# Editing a minibinder against a Phenylobacterium aminoglycoside nucleotidyltransferase

The starting design is a 65-residue minibinder that rests its second and third helices against an aminoglycoside nucleotidyltransferase from Phenylobacterium.

Target sequence: MGGERDGVVTEAQVLEVLAACAAQGLPVWVDGGWAVDAVLGRQTRLHEDLDLAARVEDGPALEALLAGLGLVRQAGGAAWNPVYSDGEGRRVDLHLFRLDAEGRGVMDPDDPAVAYPAGSFDGRGVIAGRAVDCLPADVLWRLKTGYPPRDRDLLDLAALQAAFGFSLAGD

Starting design: QEKEEELEKLLEEFKKELKEKGEEFKNNEKALLRFFLKFMKKLIERGFSEESMEKFLKIFKEFRQ

In silico complex, binder last:
């Protein structure tokens, strides 16, 4: 049974992190698989991590906050995408951005195309009955269809399409 | 039950179409994705579980390898 229970981030753990951020006045936006569940208002699958978009200037404060929750910065990855983990399989991935004049969240300073589109930080959703800030459904669809989808993206795309009617034929 | 029988029929249809259109799908990733999403939409609309969708996902992933 080794490896059968790879890290799972629960609704309670998501809310714990978000509450800690709110208590310190650190704005974050749920991204990734948990954002899909947030815009649907229900959990659609198990999640191995929690993705949070945040301003790059809040990175140090968020790192200290996560350390206080037992989440330690993992080696590797891009500077704008630090990953934090505990010894119990809980993972939090930060996506650090700087807003530009058009309202996009630019992550890679050397490639402005690596960015959240304008409007990305206007979304609201629900996790375990609690209102959360998250990427909007149309942005999630756009981001997940902008590259060849990964395995878990496939289920997310299916859920978004069924709920909101998005289609691939938009090229 | 009746739902299990329907799931089996959908699964067989999925496998059959993957086999019949395999060459087309290997040359057109967008068509393959649209095909997959077509079946996932059917499962969701008919109230099938995540477990049911995982069965289709497993087959789909093996095809893409």
């Amino acid at each position: 049974m080794g490896g059968e229970r790879d890290g799972v981030v629960t609704e309670a753990q998501v809310l714990e992190v978000l509450a800690a951020c709110a208590a310190q006045g650190l704005p974050v936006w749920v991204d990734g698989g948990w954002a899909v569940d947030a815009v649907l208002g229900r959990q659609t699958r198990l999640h191995e991590d929690l993705d949070l978009a945040a301003r790059v200037e809040d990175g140090p404060a968020l790192e200290a906050l996560l350390a206080g929750l037992g989440l330690v910065r993992q080696a590797g990855g891009a500077a704008w995408n630090p990953v934090y983990s505990d010894g119990e399989g809980r993972r939090v991935d930060l996506h650090l951005f700087r807003l530009d004049a058009e309202g996009r969240g630019v992550m890679d300073p050397d490639d402005p195309a690596v960015a959240y589109p304008a409007g990305s930080f206007d979304g609201r959703g629900v996790i375990a009955g609690r209102a959360v800030d998250c990427l909007p459904a149309d942005v999630l669809w756009r981001l997940k269809t902008g590259y060849p989808p990964r395995d878990r993206d496939l289920l997310d795309l299916a859920a978004l399409q069924a709920a909101f009617g998005f289609s691939l034929a938009g090229d | 039950q009746e739902k299990e029988e329907e799931l089996e029929k959908l699964l067989e249809e999925f496998k059959k179409e993957l086999k019949e259109k395999g060459e087309e799908f290997k040359n057109n990733e967008k068509a393959l994705l649209r095909f997959f999403l077509k079946f996932m939409k059917k499962l969701i609309e008919r109230g099938f579980s995540e477990e049911s969708m995982e069965k289709f996902l497993k087959i789909f992933k093996e095809f893409r390898q």

From the binder's second helix, Leu33, Phe36, Leu37, Met40 and Ile44 cover a mostly nonpolar target surface, made of a helical stretch from Leu154 to Ala162 and the loop residues Pro149 and Leu168. Binder Lys30 also touches that leucine. From the third helix, Leu57 and Phe60 meet target Leu154, Glu50 lies against target Arg45, Lys61 forms a salt bridge with target Asp151, and Arg64 hydrogen-bonds to the backbone of target Pro149.

However plausible they look, the structures and binding effects described here are computed, not measured.

## Round 1: methionine 40 to phenylalanine, glutamate 50 to threonine

Together, these binder edits are predicted to impair binding. Met40 lies against target Ala158, whereas Phe40 meets Leu155 instead. Thr50 stays against target Arg45 and adds a hydrogen bond to the backbone of Thr44. Elsewhere, binder Arg64 gains a salt bridge with target Asp151, and Lys30 leaves target Leu168.

The ring may fit poorly over the small alanine, but either edit could be responsible. The starting design remains the current lead.

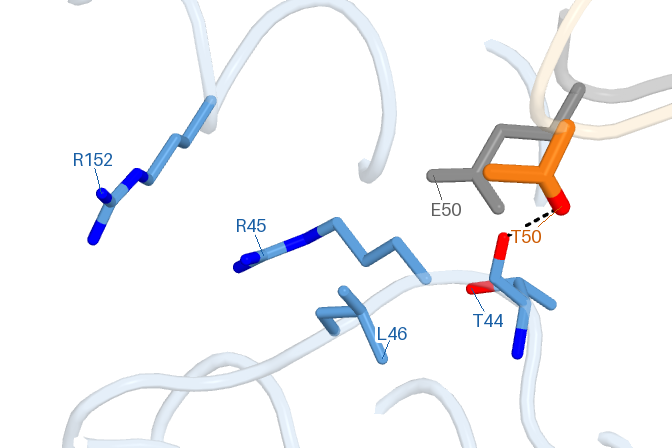
Glutamate 50 to threonine, with the old side chain in gray, the new one in orange, and target Thr44, Arg45, Leu46 and Arg152 in blue. Each close-up shows one of several predicted models, with close polar atoms joined by dashes; the text counts only contacts that most of the models share.

## Round 2: arginine 34 to lysine

This second-helix edit scores about level with the current lead. Arg34 only grazes target Leu168 and Ala169, while Lys34 settles against Leu168 and forms a salt bridge with Asp171. An exposed ion pair competes with water, which may explain why it adds so little. Arginine stays.

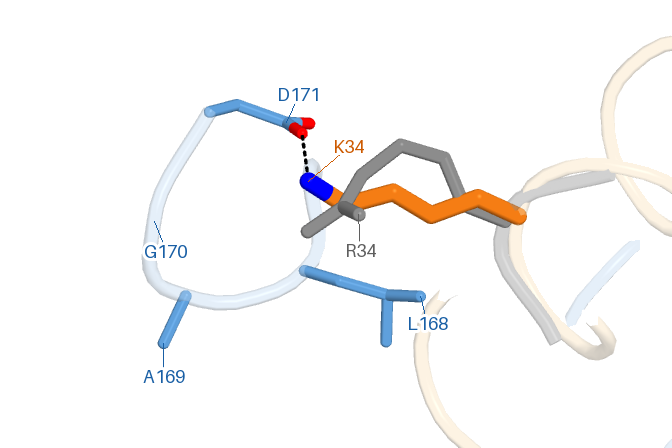
Arginine 34 to lysine, beside target Leu168 through Asp171.

## Round 3: phenylalanine 36 to valine

Valine here is predicted to destabilize the complex. The Phe36 ring reaches from the second helix to cover target Leu154, which valine hardly reaches. Binder Lys41 picks up target Gln161 and Ala162, and Ile44 picks up Ala159, while Lys30 loses target Leu168. The additions apparently cannot make up for the lost nonpolar cover, and the edit is dropped.

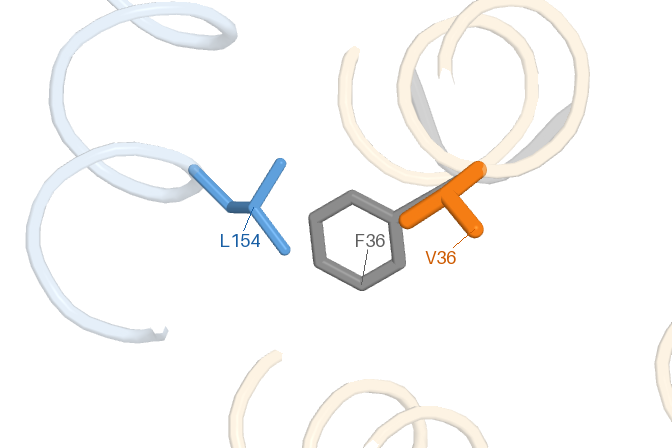
Phenylalanine 36 to valine, with target Leu154.

## Round 4: lysine 41 to valine

This edit is predicted to improve binding. Lys41, on the second helix, has no lasting partner, whereas Val41 sits against Gln161 and Ala162 of the target helix. A compact nonpolar group probably suits this close approach better than a flexible, charged one. Binder Lys30 no longer leans on target Leu168, a change the design evidently absorbs. The Val41 design becomes the current lead.

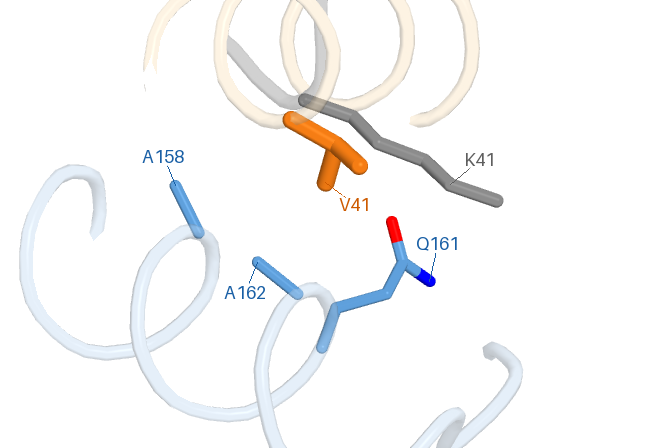
Lysine 41 to valine, facing target Ala158, Gln161 and Ala162.

## Round 5: isoleucine 44 to methionine

The methionine variant scores below the current lead. Ile44, a helical turn beyond Val41, covers target Ala158 and Ala162. Met44 keeps both and adds Ala159, so the contacts alone do not explain the result. Holding the more flexible side chain still may cost more than its reach returns. Isoleucine is retained.

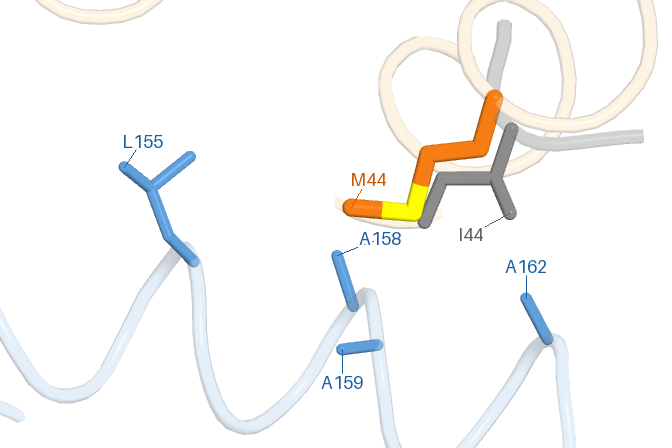
Isoleucine 44 to methionine, near target Leu155, Ala158, Ala159 and Ala162.

## Round 6: lysine 30 to arginine, glutamate 50 to glycine

The pair brings a predicted loss. In the current lead, Lys30 hydrogen-bonds to the backbone of target Ala169, and Arg30 extends this to Leu168. Gly50 gives up the contact with target Arg45 and merely brushes Thr44. Glycine also tends to loosen helices, making it the likelier cause, although the edits are not separated. Neither is kept.

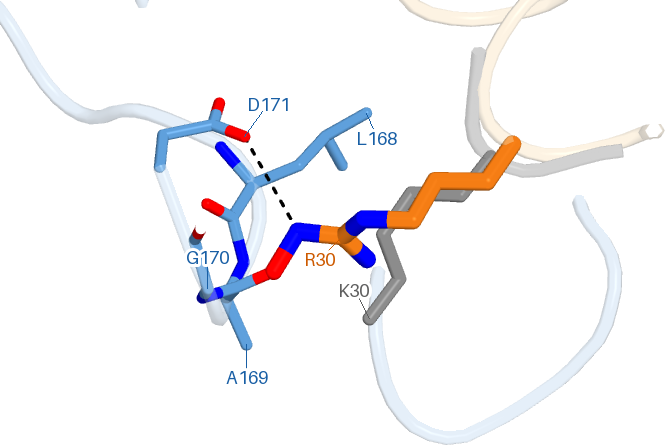
Lysine 30 to arginine, alongside target Leu168 through Asp171.

## Round 7: leucine 33 to phenylalanine

This edit scores far below the current lead. Leu33, on the second helix, touches both Pro149 and Leu168 in the target's loops. Phe33 keeps Pro149 but exchanges Leu168 for Leu154. Binder Met53 gains contact with target Leu155, and binder Leu57 with target Asp151, suggesting that the rigid ring shifts how the binder sits. Leucine stays.

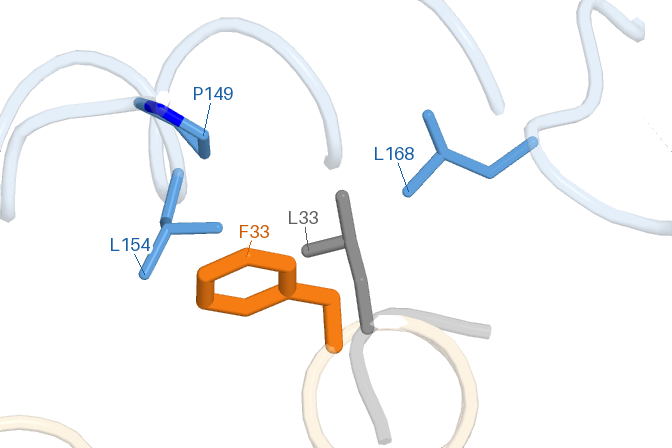
Leucine 33 to phenylalanine, among target Pro149, Leu154 and Leu168.

## Round 8: leucine 33 to isoleucine, phenylalanine 60 to tryptophan

Predicted binding is essentially unchanged by these edits. Ile33 holds target Pro149 and Leu168 and adds Leu154. On the third helix, Trp60 covers target Leu154 as Phe60 does, and binder Leu57 gains target Asp151. Unless opposing effects cancel, position 33 accepts an aliphatic group of leucine's size and position 60 accepts a larger ring. The current lead stands.

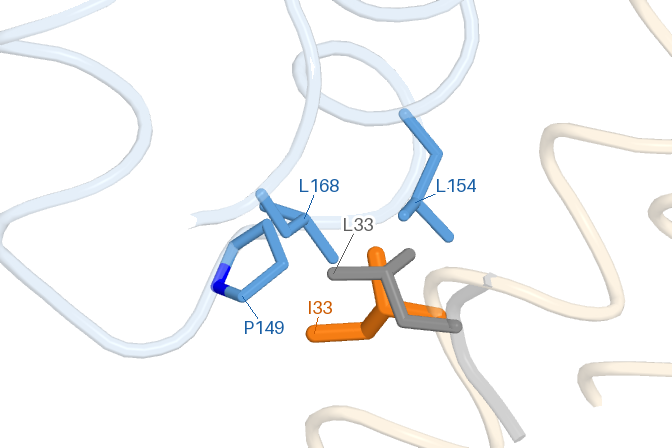
Leucine 33 to isoleucine, with target Pro149, Leu154 and Leu168.

## Round 9: lysine 30 to isoleucine

The isoleucine variant scores on a par with the current lead. Its side chain cannot make lysine's hydrogen bond to the backbone of target Ala169, and it only skims that residue and Leu168. The bond therefore seems to contribute little. The edit is not carried forward.

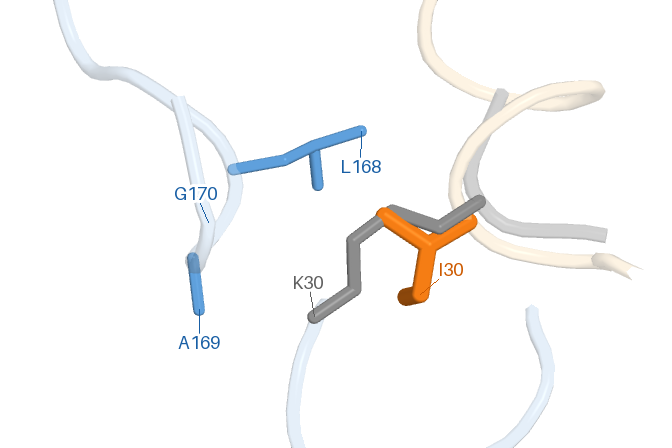
Lysine 30 to isoleucine, near target Leu168, Ala169 and Gly170.

## Round 10: leucine 33 to tyrosine, leucine 57 to lysine

These edits are predicted to destabilize the complex severely. Beforehand, Leu33 touches target Pro149 and Leu168, and Leu57 covers target Leu154 and Leu155. The edited binder cannot be placed reliably, so its contacts are unknown. A bulky polar ring and a charge could each disrupt this nonpolar surface. Both edits are discarded.

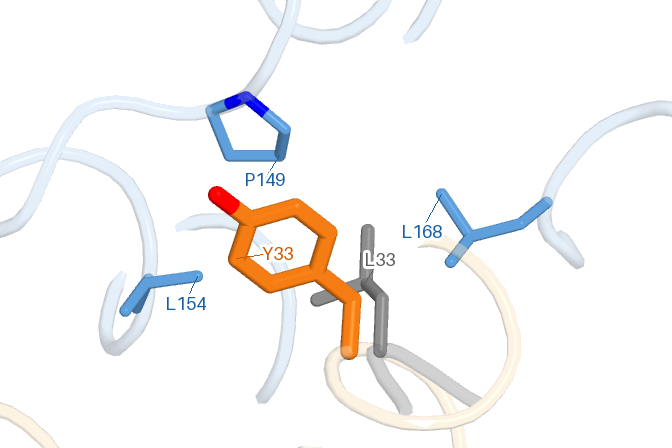
Leucine 33 to tyrosine, shown with target Pro149, Leu154 and Leu168.

## Round 11: arginine 34 to lysine, leucine 43 to methionine

The combination gives neither a clear predicted gain nor a loss. In the current lead, Arg34 already rests on target Leu168 and forms a salt bridge with Asp171. Lys34 does both and also lies against the aspartate, so the two positive side chains seem interchangeable. Position 43, on the same helix, has no steady target partner with either residue. Neither edit is adopted.

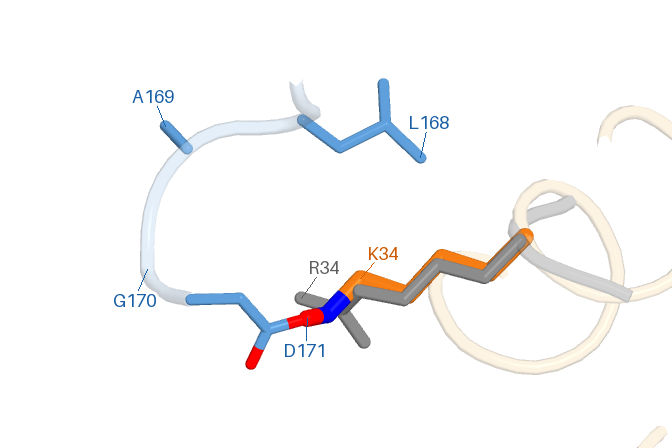
Arginine 34 to lysine, with target Leu168, Ala169, Gly170 and Asp171.

## Round 12: methionine 40 to valine, glutamate 50 to glutamine

This pair is predicted to stabilize the complex. The direct partners stay the same, with Val40 on target Ala158 and Gln50 on target Arg45. Elsewhere, binder Leu33 regains target Leu157, Val41 adds target Ala158, and Arg34 hydrogen-bonds to the backbone of target Ala169.

The shorter valine may let the second helix settle closer, though the credit cannot be assigned to either edit alone. Position 50 apparently needs no negative charge, even beside an arginine. Both edits join Val41 in the current lead.

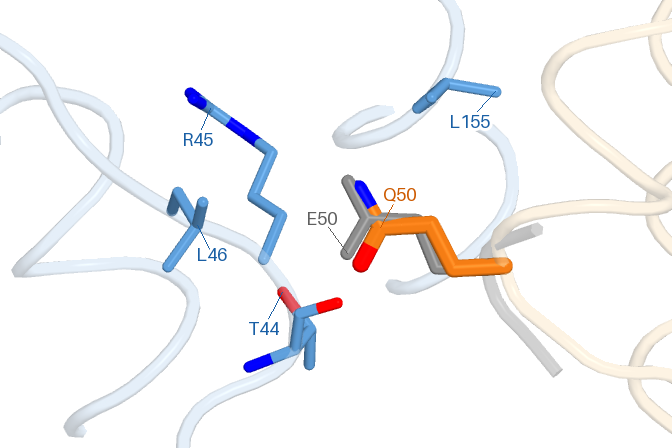
Glutamate 50 to glutamine, near target Thr44, Arg45, Leu46 and Leu155.

## Round 13: asparagine 28 to serine

Serine leaves predicted binding about where it is. The position lies in a binder loop where neither polar side chain engages the target, which fits the neutral result. Asparagine is retained.

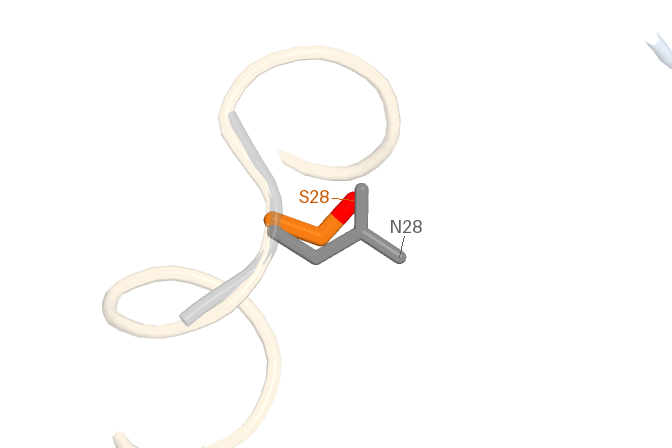
Asparagine 28 to serine, with no target residue close enough to draw.

## Round 14: phenylalanine 35 to alanine, lysine 38 to alanine

The double alanine variant scores about the same as the current lead. Both positions belong to the second helix but make no sustained target contact before or after. Binder Leu33 loses target Leu157 without evident cost, so that contact seems dispensable. The edits are set aside.

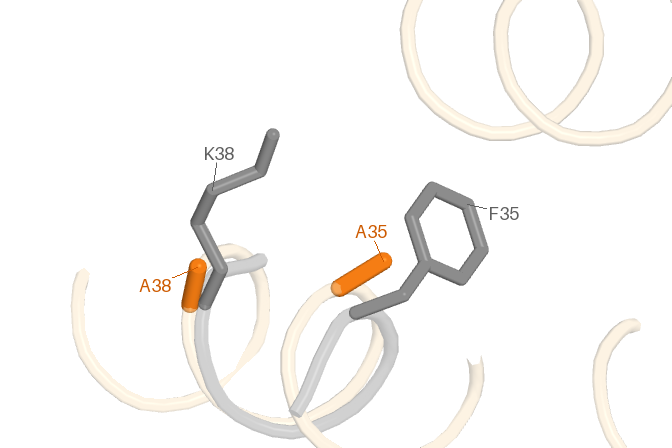
Phenylalanine 35 to alanine and lysine 38 to alanine, with no target residue within drawing range.

## Round 15: glutamate 5 to lysine, arginine 34 to lysine

These edits are predicted to have little effect on binding. Position 5, on the first helix, stays out of the interface with either charge. Lys34 keeps target Leu168 but loses arginine's hydrogen bond to Ala169 and its contact and salt bridge with Asp171. Polar links to this target loop again appear to matter little. The current lead is unchanged.

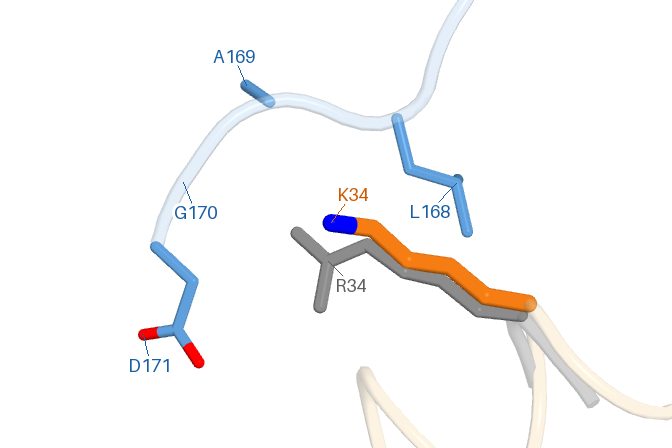
Arginine 34 to lysine, next to target Leu168 through Asp171.

## Round 16: valine 41 to phenylalanine

Phenylalanine brings a large predicted loss. Val41 fits against target Ala158, Gln161 and Ala162, whereas the Phe41 binder has no dependable modelled placement. The target's small alanines probably allow the helices to approach too closely for a ring to fit, so being nonpolar is not enough here. Valine stays.

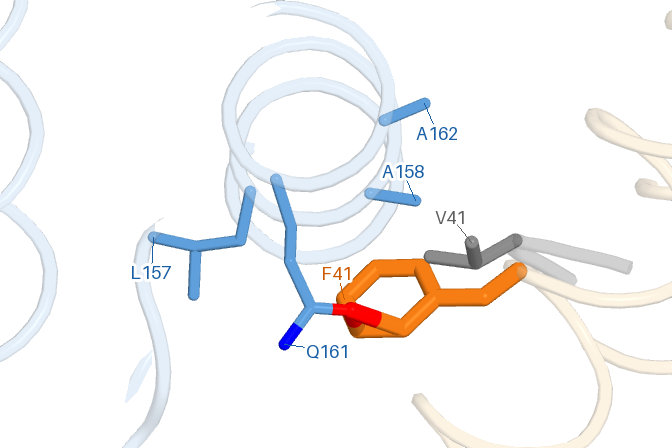
Valine 41 to phenylalanine, shown with target Leu157, Ala158, Gln161 and Ala162.

## Round 17: isoleucine 44 to valine, arginine 64 to methionine

The pair is predicted to impair binding sharply. Val44 keeps isoleucine's partners, target Ala158 and Ala162. Arg64, on the third helix, by now only brushes target Pro149 and Leu154, and Met64 finds no steady partner. Binder Gln50 gains a hydrogen bond to the backbone of target Leu46, Glu54 a salt bridge with target Arg152, and Leu57 a contact with target Asp151.

These contacts do not account for so large a drop, and neither edit is tested alone. Both are rejected.

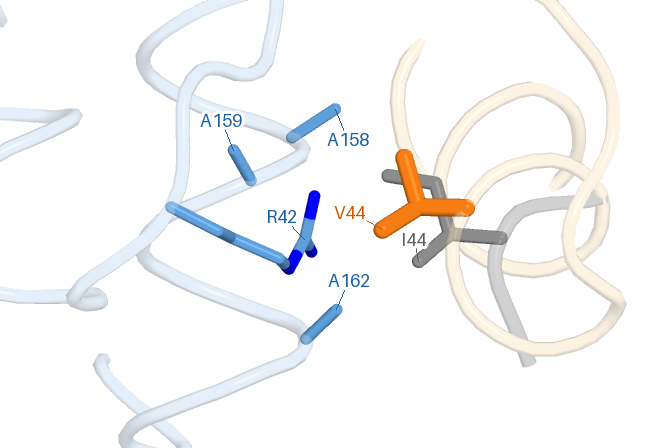
Isoleucine 44 to valine, with target Arg42, Ala158, Ala159 and Ala162.

## The resulting design

The best design carries lysine 41 to valine, methionine 40 to valine and glutamate 50 to glutamine. It scores far above the starting design, and its interface is predicted with confidence.

Final design: QEKEEELEKLLEEFKKELKEKGEEFKNNEKALLRFFLKFVVKLIERGFSQESMEKFLKIFKEFRQ

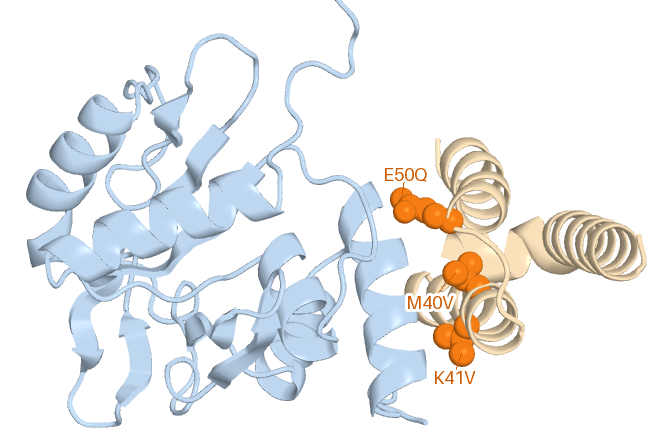
The whole final complex, with the target in pale blue, the binder in pale orange and the side chains that differ from the start as orange spheres.

## What this target wants from a binder

The predictions favor a nonpolar face sized closely to the target helix. Around target Ala158, Gln161 and Ala162, they favor branched aliphatic binder residues: valine at 40 and 41, and isoleucine at 44. Binder Leu37, never edited, spans target Leu157, Ala158 and Leu168. Position 33 suits leucine, or probably isoleucine, reaching both target Pro149 and Leu168.

Over target Leu154, the favored arrangement has aromatic rings at binder positions 36 and 60 and leucine at 57. Along the polar edge, binder Gln50 meets target Arg45, and Lys61 pairs with target Asp151, although that salt bridge's contribution is untested.

The predictions disfavor aromatic rings at binder positions 33 and 41, shrinking 36 to valine, and methionine at 44. Phe40, Thr50, Gly50, Lys57, Val44 and Met64 each appear only in a losing pair, so they warrant caution without individual blame. Extra polar links to the target's Leu168 to Asp171 loop, like edits away from the interface, offer little predicted gain. Side-chain fit appears to matter more than added contacts.